The target was the type III secretion effector NleG8 from Enterobacteriaceae: MEEQLDRLFPSRVSAGVQGVLGKIDACLFATEPTGFQIPGVHLTCPITLNIPERGVFARTSLQSDVRCLYDSTALKELVSRRLPHPISREAITAAHIVPKEQCHFDPEKGAFIHSASQ

The starting design was a 67-residue minibinder: SSEYLRKGKETLKEARELLEKGESEGARRKYSRAMKLFFKALREEELSPEEIESVYDSMSEINREAQ

Co-folded model of the target and the binder:
């Protein structure tokens, strides 16, 4: 089973589970939809398709500047199981996890992107 | 042992039928339920690698279709 999973998802072997879980814990927050002042569709977790109660911003792919708001419990479960992101198929790493202070909603792109306002 | 996986696929079919009828809000709720069921299958069922790959394919399709 584990060997077949490693063949199915080759990047699985390189995941640093504890470090990623720690960063999720450090970056998660209680989601307050009205505080964002944007349509709720942009606060919907790509995994659960719901607005999370406790969200964390993450990049779906390291090849994109786009950040999505993820349900922290769902993301941690994938990381704990060393399962890849269901959309990008990338191993979920600390580089995927982004503090909310580094995220800015760009209405032209219709997405959260990197914010310079640290 | 494959109950959540089976229900997830059934719910996904229902979502697609609703979407084809133009019932977008109902379809979205069914897509969300299907996603939840697939996630439960990954968590709680002992899926074969082939079943896990099928779940991942389905989750990708849902993400594309439910936007």
């Amino acid at each position: 089973m584990e060997e077949q999973l490693d063949r199915l998802f080759p990047s699985r072997v390189s995941a640093g589970v504890q470090g990623v879980l720690g960063k999720i814990d450090a970056c998660l927050f209680a989601t307050e939809p009205t505080g964002f002042q944007i349509p709720g569709v942009h606060l919907t977790c790509p995994i659960t398709l719901n607005i999370p109660e406790r969200g964390v911003f993450a990049r779906t792919s390291l090849q994109s500047d786009v950040r999505c708001l993820y349900d922290s419990t769902a993301l941690k479960e994938l990381v704990s199981r060393r399962l890849p992101h269901p959309i990008s198929r990338e191993a979920i790493t600390a580089a995927h996890i982004v503090p909310k202070e580094q995220c800015h909603f760009d209405p032209e792109k219709g997405a959260f992107i990197h914010s310079a306002s640290q | 042992s494959s109950e959540y996986l089976r229900k997830g696929k059934e719910t996904l079919k229902e979502a697609r039928e609703l979407l084809e009828k133009g019932e977008s809000e109902g379809a979205r709720r069914k897509y969300s339920r299907a996603m939840k069921l697939f996630f439960k299958a990954l968590r709680e069922e002992e899926l074969s690698p082939e079943e896990i790959e099928s779940v991942y394919d389905s989750m990708s399709e849902i993400n594309r279709e439910a936007q």

The site on NleG8 combined a loop around Ile47 and Leu49, a helix bearing Ala74, Glu77, Leu78 and Arg81, a loop from Pro84 to Arg89, and a largely nonpolar patch near the N-terminus. Binder helix 2 lay against the first two features, while helix 3 covered the latter two. Every structure and outcome here was computed rather than measured, with designs judged by their predicted interfaces.

## Round 1: Y31F

The swap Y31F left the modelled interface about as good as before. On binder helix 2, Tyr31 only grazed target Leu49, as did Phe31, so the hydroxyl appeared to matter little. Binder Ser60 lost its hydrogen bond to the backbone of target Pro86 without an evident cost. The starting design remained the running best.

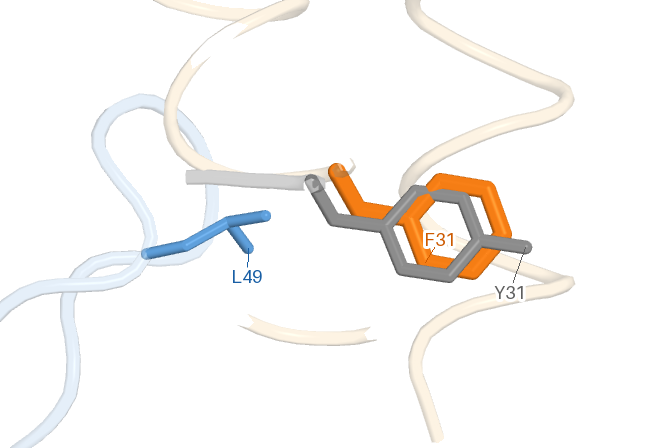
Y31F is shown beside target Leu49, with the old side chain gray, the new one orange and the target blue. Each close-up shows one of several predicted models, with close polar atoms joined by dashes; the discussion ignores those that don't recur across predictions.

## Round 2: S32L

The calculation was indifferent to S32L, which was not kept. Ser32, on binder helix 2, had hydrogen-bonded to target Asn50 and the backbone of Thr48. Leucine rested against target Leu49 instead, while binder Met35 lost contact with target Ile47. The new nonpolar contact may have offset the losses, or the hydrogen bonds may have been worth little.

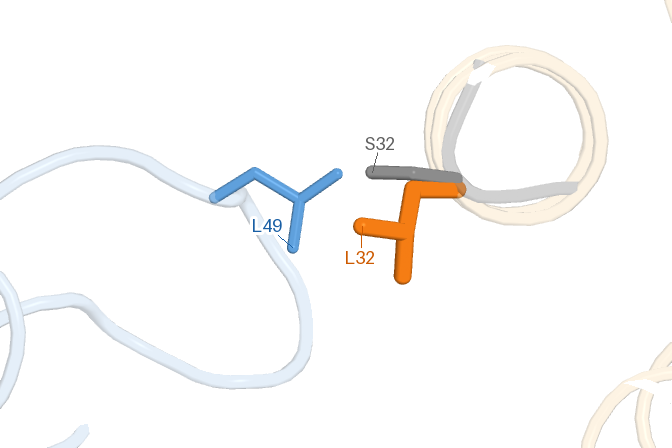
S32L is shown near target Leu49, with the old binder laid onto the new pose.

## Round 3: M35A

With M35A, the modelled interface improved, and the variant became the running best. Met35 had reached from binder helix 2 to target Ile47 and Leu49, whereas alanine met only Leu49. Binder Ser32 also lost its bond to the target Thr48 backbone. These losses did not explain the gain, though a small, helix-friendly residue may have fitted more easily against the loop.

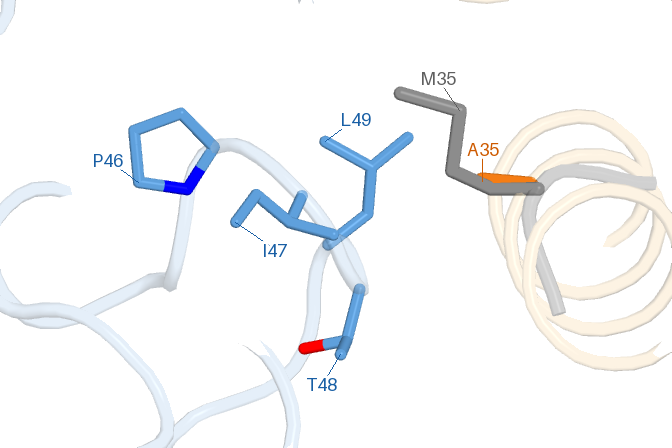
M35A is shown against target Pro46, Ile47, Thr48 and Leu49.

## Round 4: F39S

F39S was strongly disfavored by the calculation and was discarded. Phe39, on binder helix 2, had nestled among target Ile47, Ala74 and Glu77. The serine variant could not be placed reliably on the target, so its contacts were unknown. A small polar side chain probably could not cover this mostly hydrophobic patch.

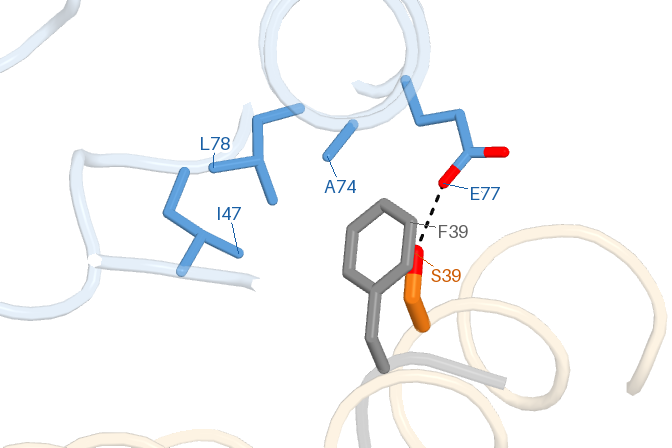
F39S is shown with target Ile47, Ala74, Glu77 and Leu78.

## Round 5: F39L

F39L outperformed the running best in silico and was carried forward with M35A. Of the ring's target partners, leucine kept only Ile47. Binder Ser32 regained its bond to the target Thr48 backbone and binder Arg43 formed a salt bridge with target Glu77, although binder Ala35 parted from target Leu49. A smaller side chain that was still hydrophobic may have let its neighbors settle better.

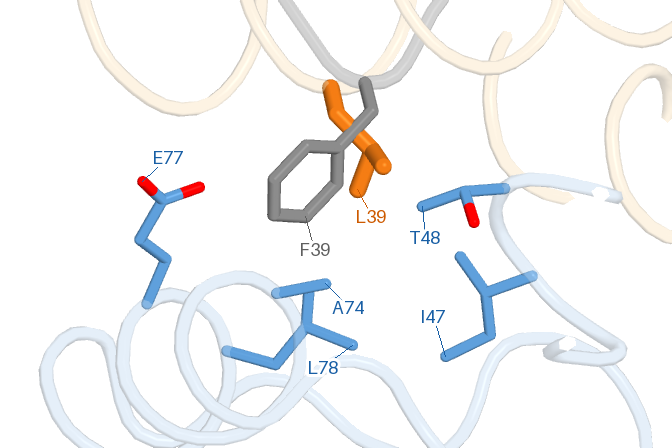
F39L is shown among target Ile47, Thr48, Ala74, Glu77 and Leu78.

## Round 6: N63H

The N63H variant was predicted to bind better and became the running best. On binder helix 3, histidine leaned on target Ile87 just as asparagine had, and nearby Ser60 gained a hydrogen bond to target Arg89. The ring plausibly offered a broader face to the nonpolar isoleucine.

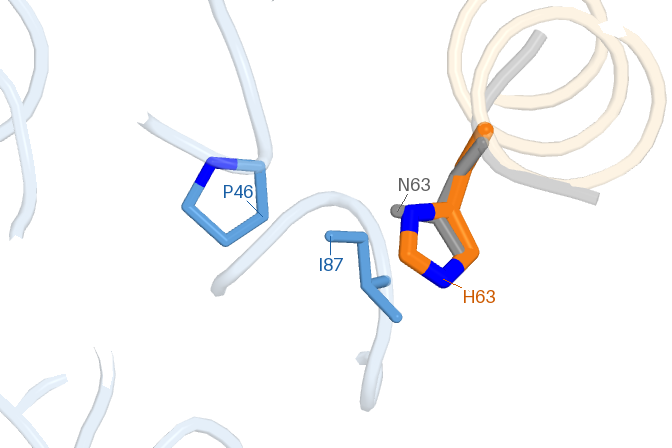
N63H is shown beside target Pro46 and Ile87.

## Round 7: R28Y

R28Y made no appreciable difference in silico and was left behind. Tyrosine preserved the hydrogen bond that Arg28, on binder helix 2, had made to the backbone of target Leu49, and also lay against that residue. Binder Pro49 and Ile52 picked up target Leu8 and Leu5, respectively. Extra contacts alone did not make a better design.

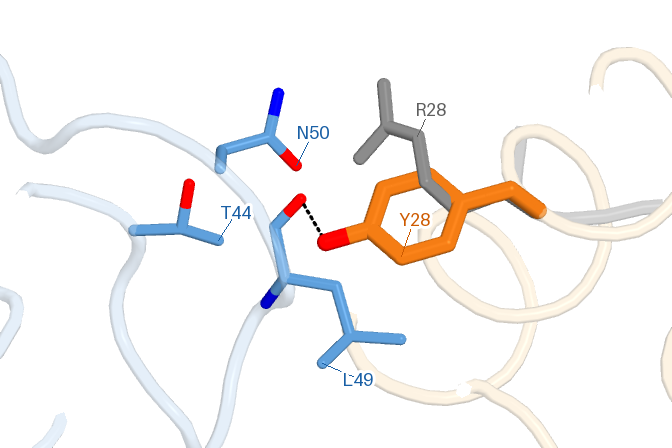
R28Y is shown with target Thr44, Leu49 and Asn50.

## Round 8: L39Y

The modelled interface deteriorated sharply with L39Y, so binder Leu39 stayed. Tyrosine touched target Thr48 and Ala74 as well as Ile47. However, binder Ser32 lost its hydrogen bonds to the target loop, and binder Lys36 came away from target Thr48. The long, polar-tipped ring may have pushed helix 2 out of position, outweighing new contacts along helix 3.

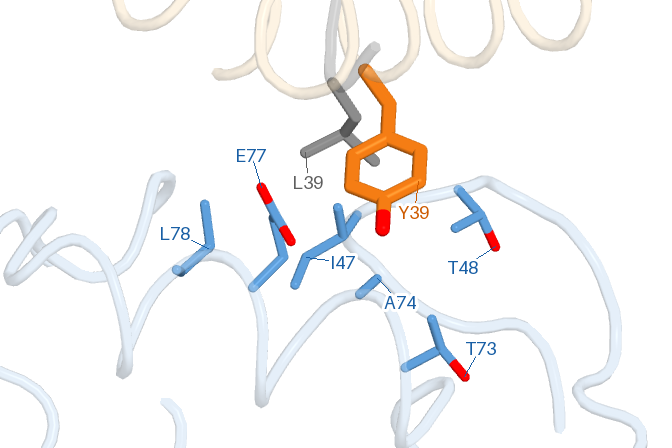
L39Y is shown among target Ile47, Thr48, Thr73, Ala74, Glu77 and Leu78.

## Round 9: M59W

M59W underperformed in silico by a wide margin and was dropped. Met59, on binder helix 3, had rested on target Pro86. Tryptophan kept that contact and reached target Leu78, but binder Ser60 lost its bond to the Pro86 backbone. That bond had vanished harmlessly in round 1, so crowding by the rigid indole seemed the likelier cause.

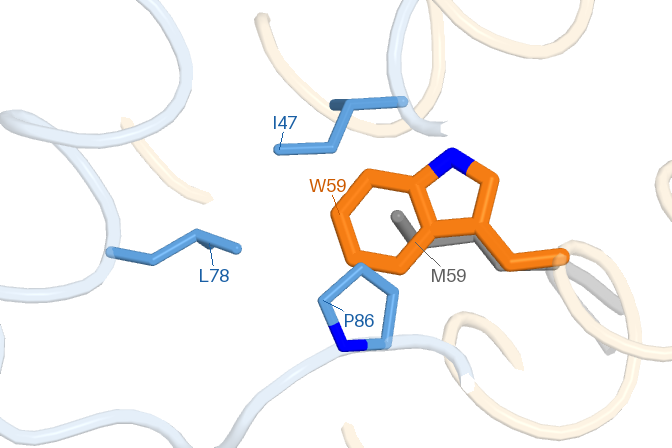
M59W is shown with target Ile47, Leu78 and Pro86.

## Round 10: R43M

The calculation favored R43M, which joined M35A/F39L/N63H in the running best. On binder helix 2, methionine gave up arginine's salt bridge to target Glu77 but still lay against that residue. It also met target Leu78 and Arg81, and its backbone hydrogen-bonded to Arg81. Binder Leu39 gained target Leu78, and binder Ile52 gained target Met1 and Leu5, while some other helix 3 contacts lapsed. The target helix apparently rewarded coverage of its nonpolar surface, including the stems of charged side chains, more than charge pairing.

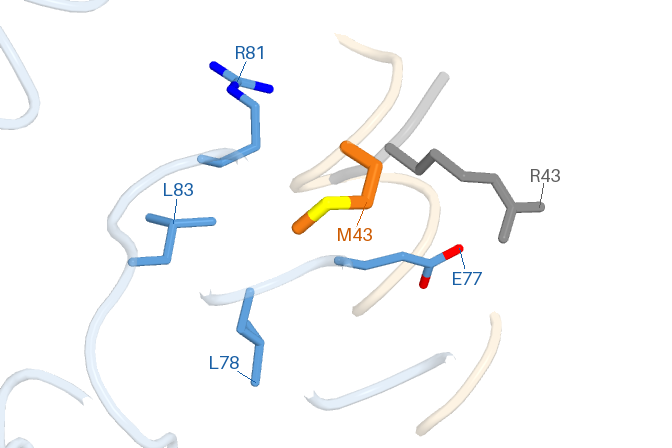
R43M is shown against target Glu77, Leu78, Arg81 and Leu83.

## Round 11: L39F

L39F, which restored the original residue, was predicted to bind far worse, and leucine was retained. Binder Leu39 by now sat against target Ala74 and Leu78. Phenylalanine added target Ile47, but binder Ile52 lost target Met1 and Leu5. As with tyrosine, the ring may have won local contact by disturbing the fit elsewhere.

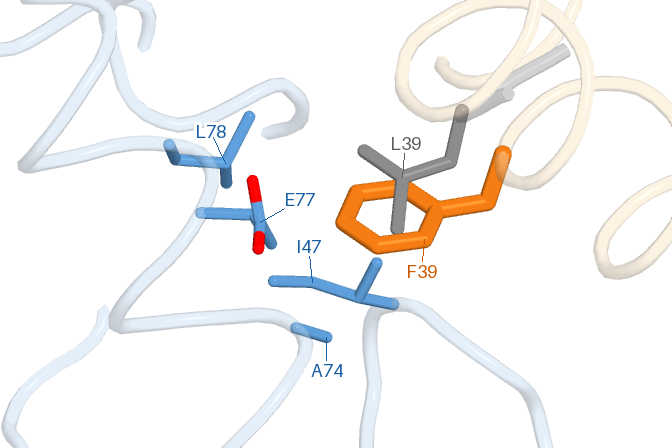
L39F is shown with target Ile47, Ala74, Glu77 and Leu78.

## Round 12: L47P

L47P caused a large deterioration in the modelled interface and was rejected. Leu47, in the loop between binder helices 2 and 3, had only brushed target Met1 and Gln4, and proline made no lasting contact. Binder Ile52 again lost target Met1 and Leu5. Proline's restricted backbone may have reshaped the turn that positioned helix 3.

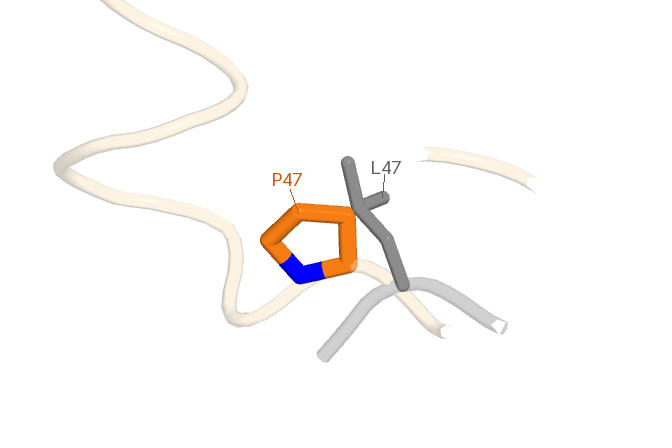
L47P is shown with no target residue near enough to be drawn.

## Round 13: S32A

S32A performed on a par with the running best in silico, so serine stayed. Alanine could not make binder Ser32's hydrogen bonds and merely skimmed target Thr48, Leu49 and Asn50. Binder Leu39 also lost target Leu78. Together with round 2, this suggested that those hydrogen bonds were dispensable.

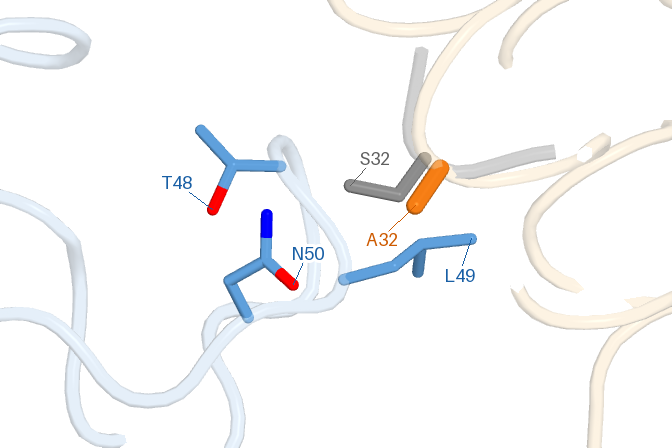
S32A is shown beside target Thr48, Leu49 and Asn50.

## Round 14: E46M

Predicted binding was essentially unchanged by E46M, and the swap was not adopted. From this binder loop position, glutamate and methionine alike made only glancing contact with target Met1. The position was probably too peripheral for a hydrophobic side chain to help.

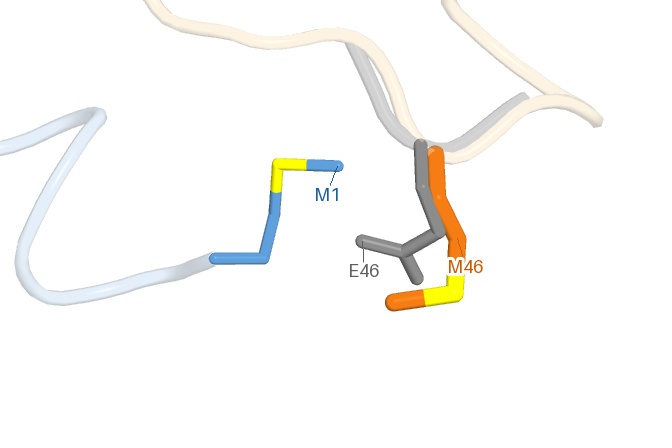
E46M is shown near target Met1.

## Round 15: S32F

The calculation heavily disfavored S32F, leaving the running best as it was. Like leucine earlier, phenylalanine traded the serine's hydrogen bonds for contact with target Leu49. This time contacts shifted widely: despite some gains, binder Leu39, Met43 and Ile52 lost target Leu78, Arg81 and Met1, respectively. Since alanine and leucine had been tolerated, the ring's bulk was the likely problem.

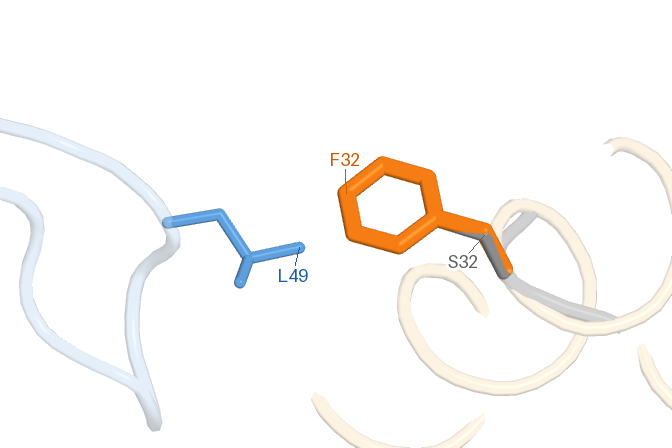
S32F is shown near target Leu49, with the old binder laid onto the new pose.

## Round 16: L42K

L42K greatly underperformed in silico and was set aside. Leu42, on binder helix 2, had hydrogen-bonded through its backbone to target Arg81, and the lysine variant yielded no trustworthy bound arrangement. Lysine could in principle make the same bond, so that contact did not explain the result. A positive charge may have been unwelcome near target Leu78, Leu83 and Arg81.

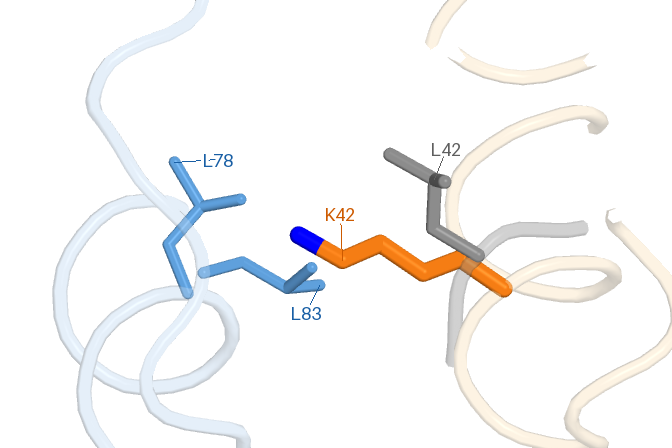
L42K is shown with target Leu78 and Leu83, with the variant laid onto the earlier design's pose.

## Round 17: H63F

H63F was neither favored nor disfavored by the calculation, and binder His63 remained. Both rings lay against target Pro46 and Ile87. This suggested that histidine's advantage over asparagine came from its flat ring more than from its polar atoms.

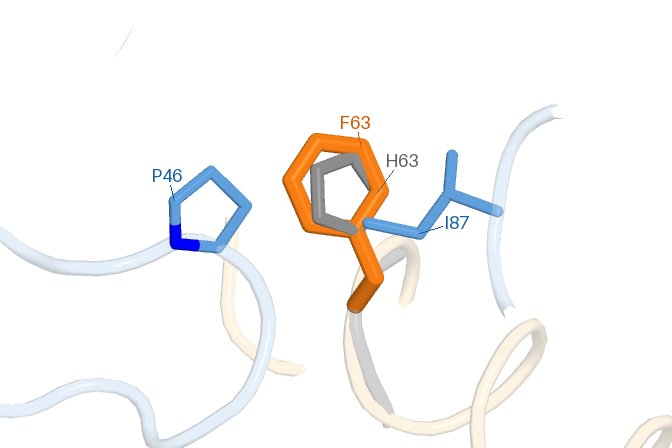
H63F is shown beside target Pro46 and Ile87.

## What the target wanted

The best design overall carried M35A/F39L/R43M/N63H and was predicted to bind far better than the start. Its sequence was: SSEYLRKGKETLKEARELLEKGESEGARRKYSRAAKLFLKALMEEELSPEEIESVYDSMSEIHREAQ

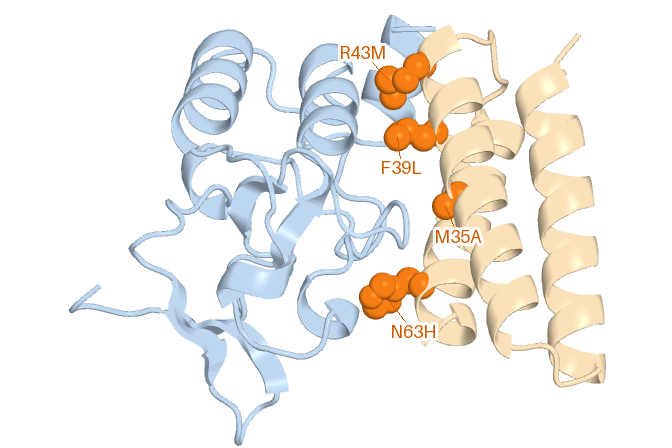
The whole final complex is shown with the target pale blue, the binder pale orange and the side chains that differ from the start as orange spheres.

On binder helix 2, the predictions favored nonpolar side chains of well-matched size: a small alanine at 35, leucine at 39 against target Ala74 and Leu78, and methionine at 43 across target Glu77, Leu78 and Arg81. On helix 3 they favored a ring, histidine or phenylalanine, at 63 against target Pro46 and Ile87, and flexible methionine over tryptophan at 59.

Other binder residues helped carry the modelled interface but were never varied. Ile52 covered the target's N-terminal patch, Tyr56 lay among target Phe9, Pro84, Pro86 and Arg89, Asp57 paired with target Arg89, and Ser60 bonded to the target Pro86 backbone. The swaps tried at binder positions 28, 31 and 46 mattered little, and position 32 tolerated serine, alanine or leucine.

The predictions argued against aromatic bulk at binder positions 32, 39 and 59, a small polar residue at 39, lysine at 42 and proline at 47. Overall, they favored covering the target's hydrophobic surface with side chains compact enough to leave both binder helices well seated.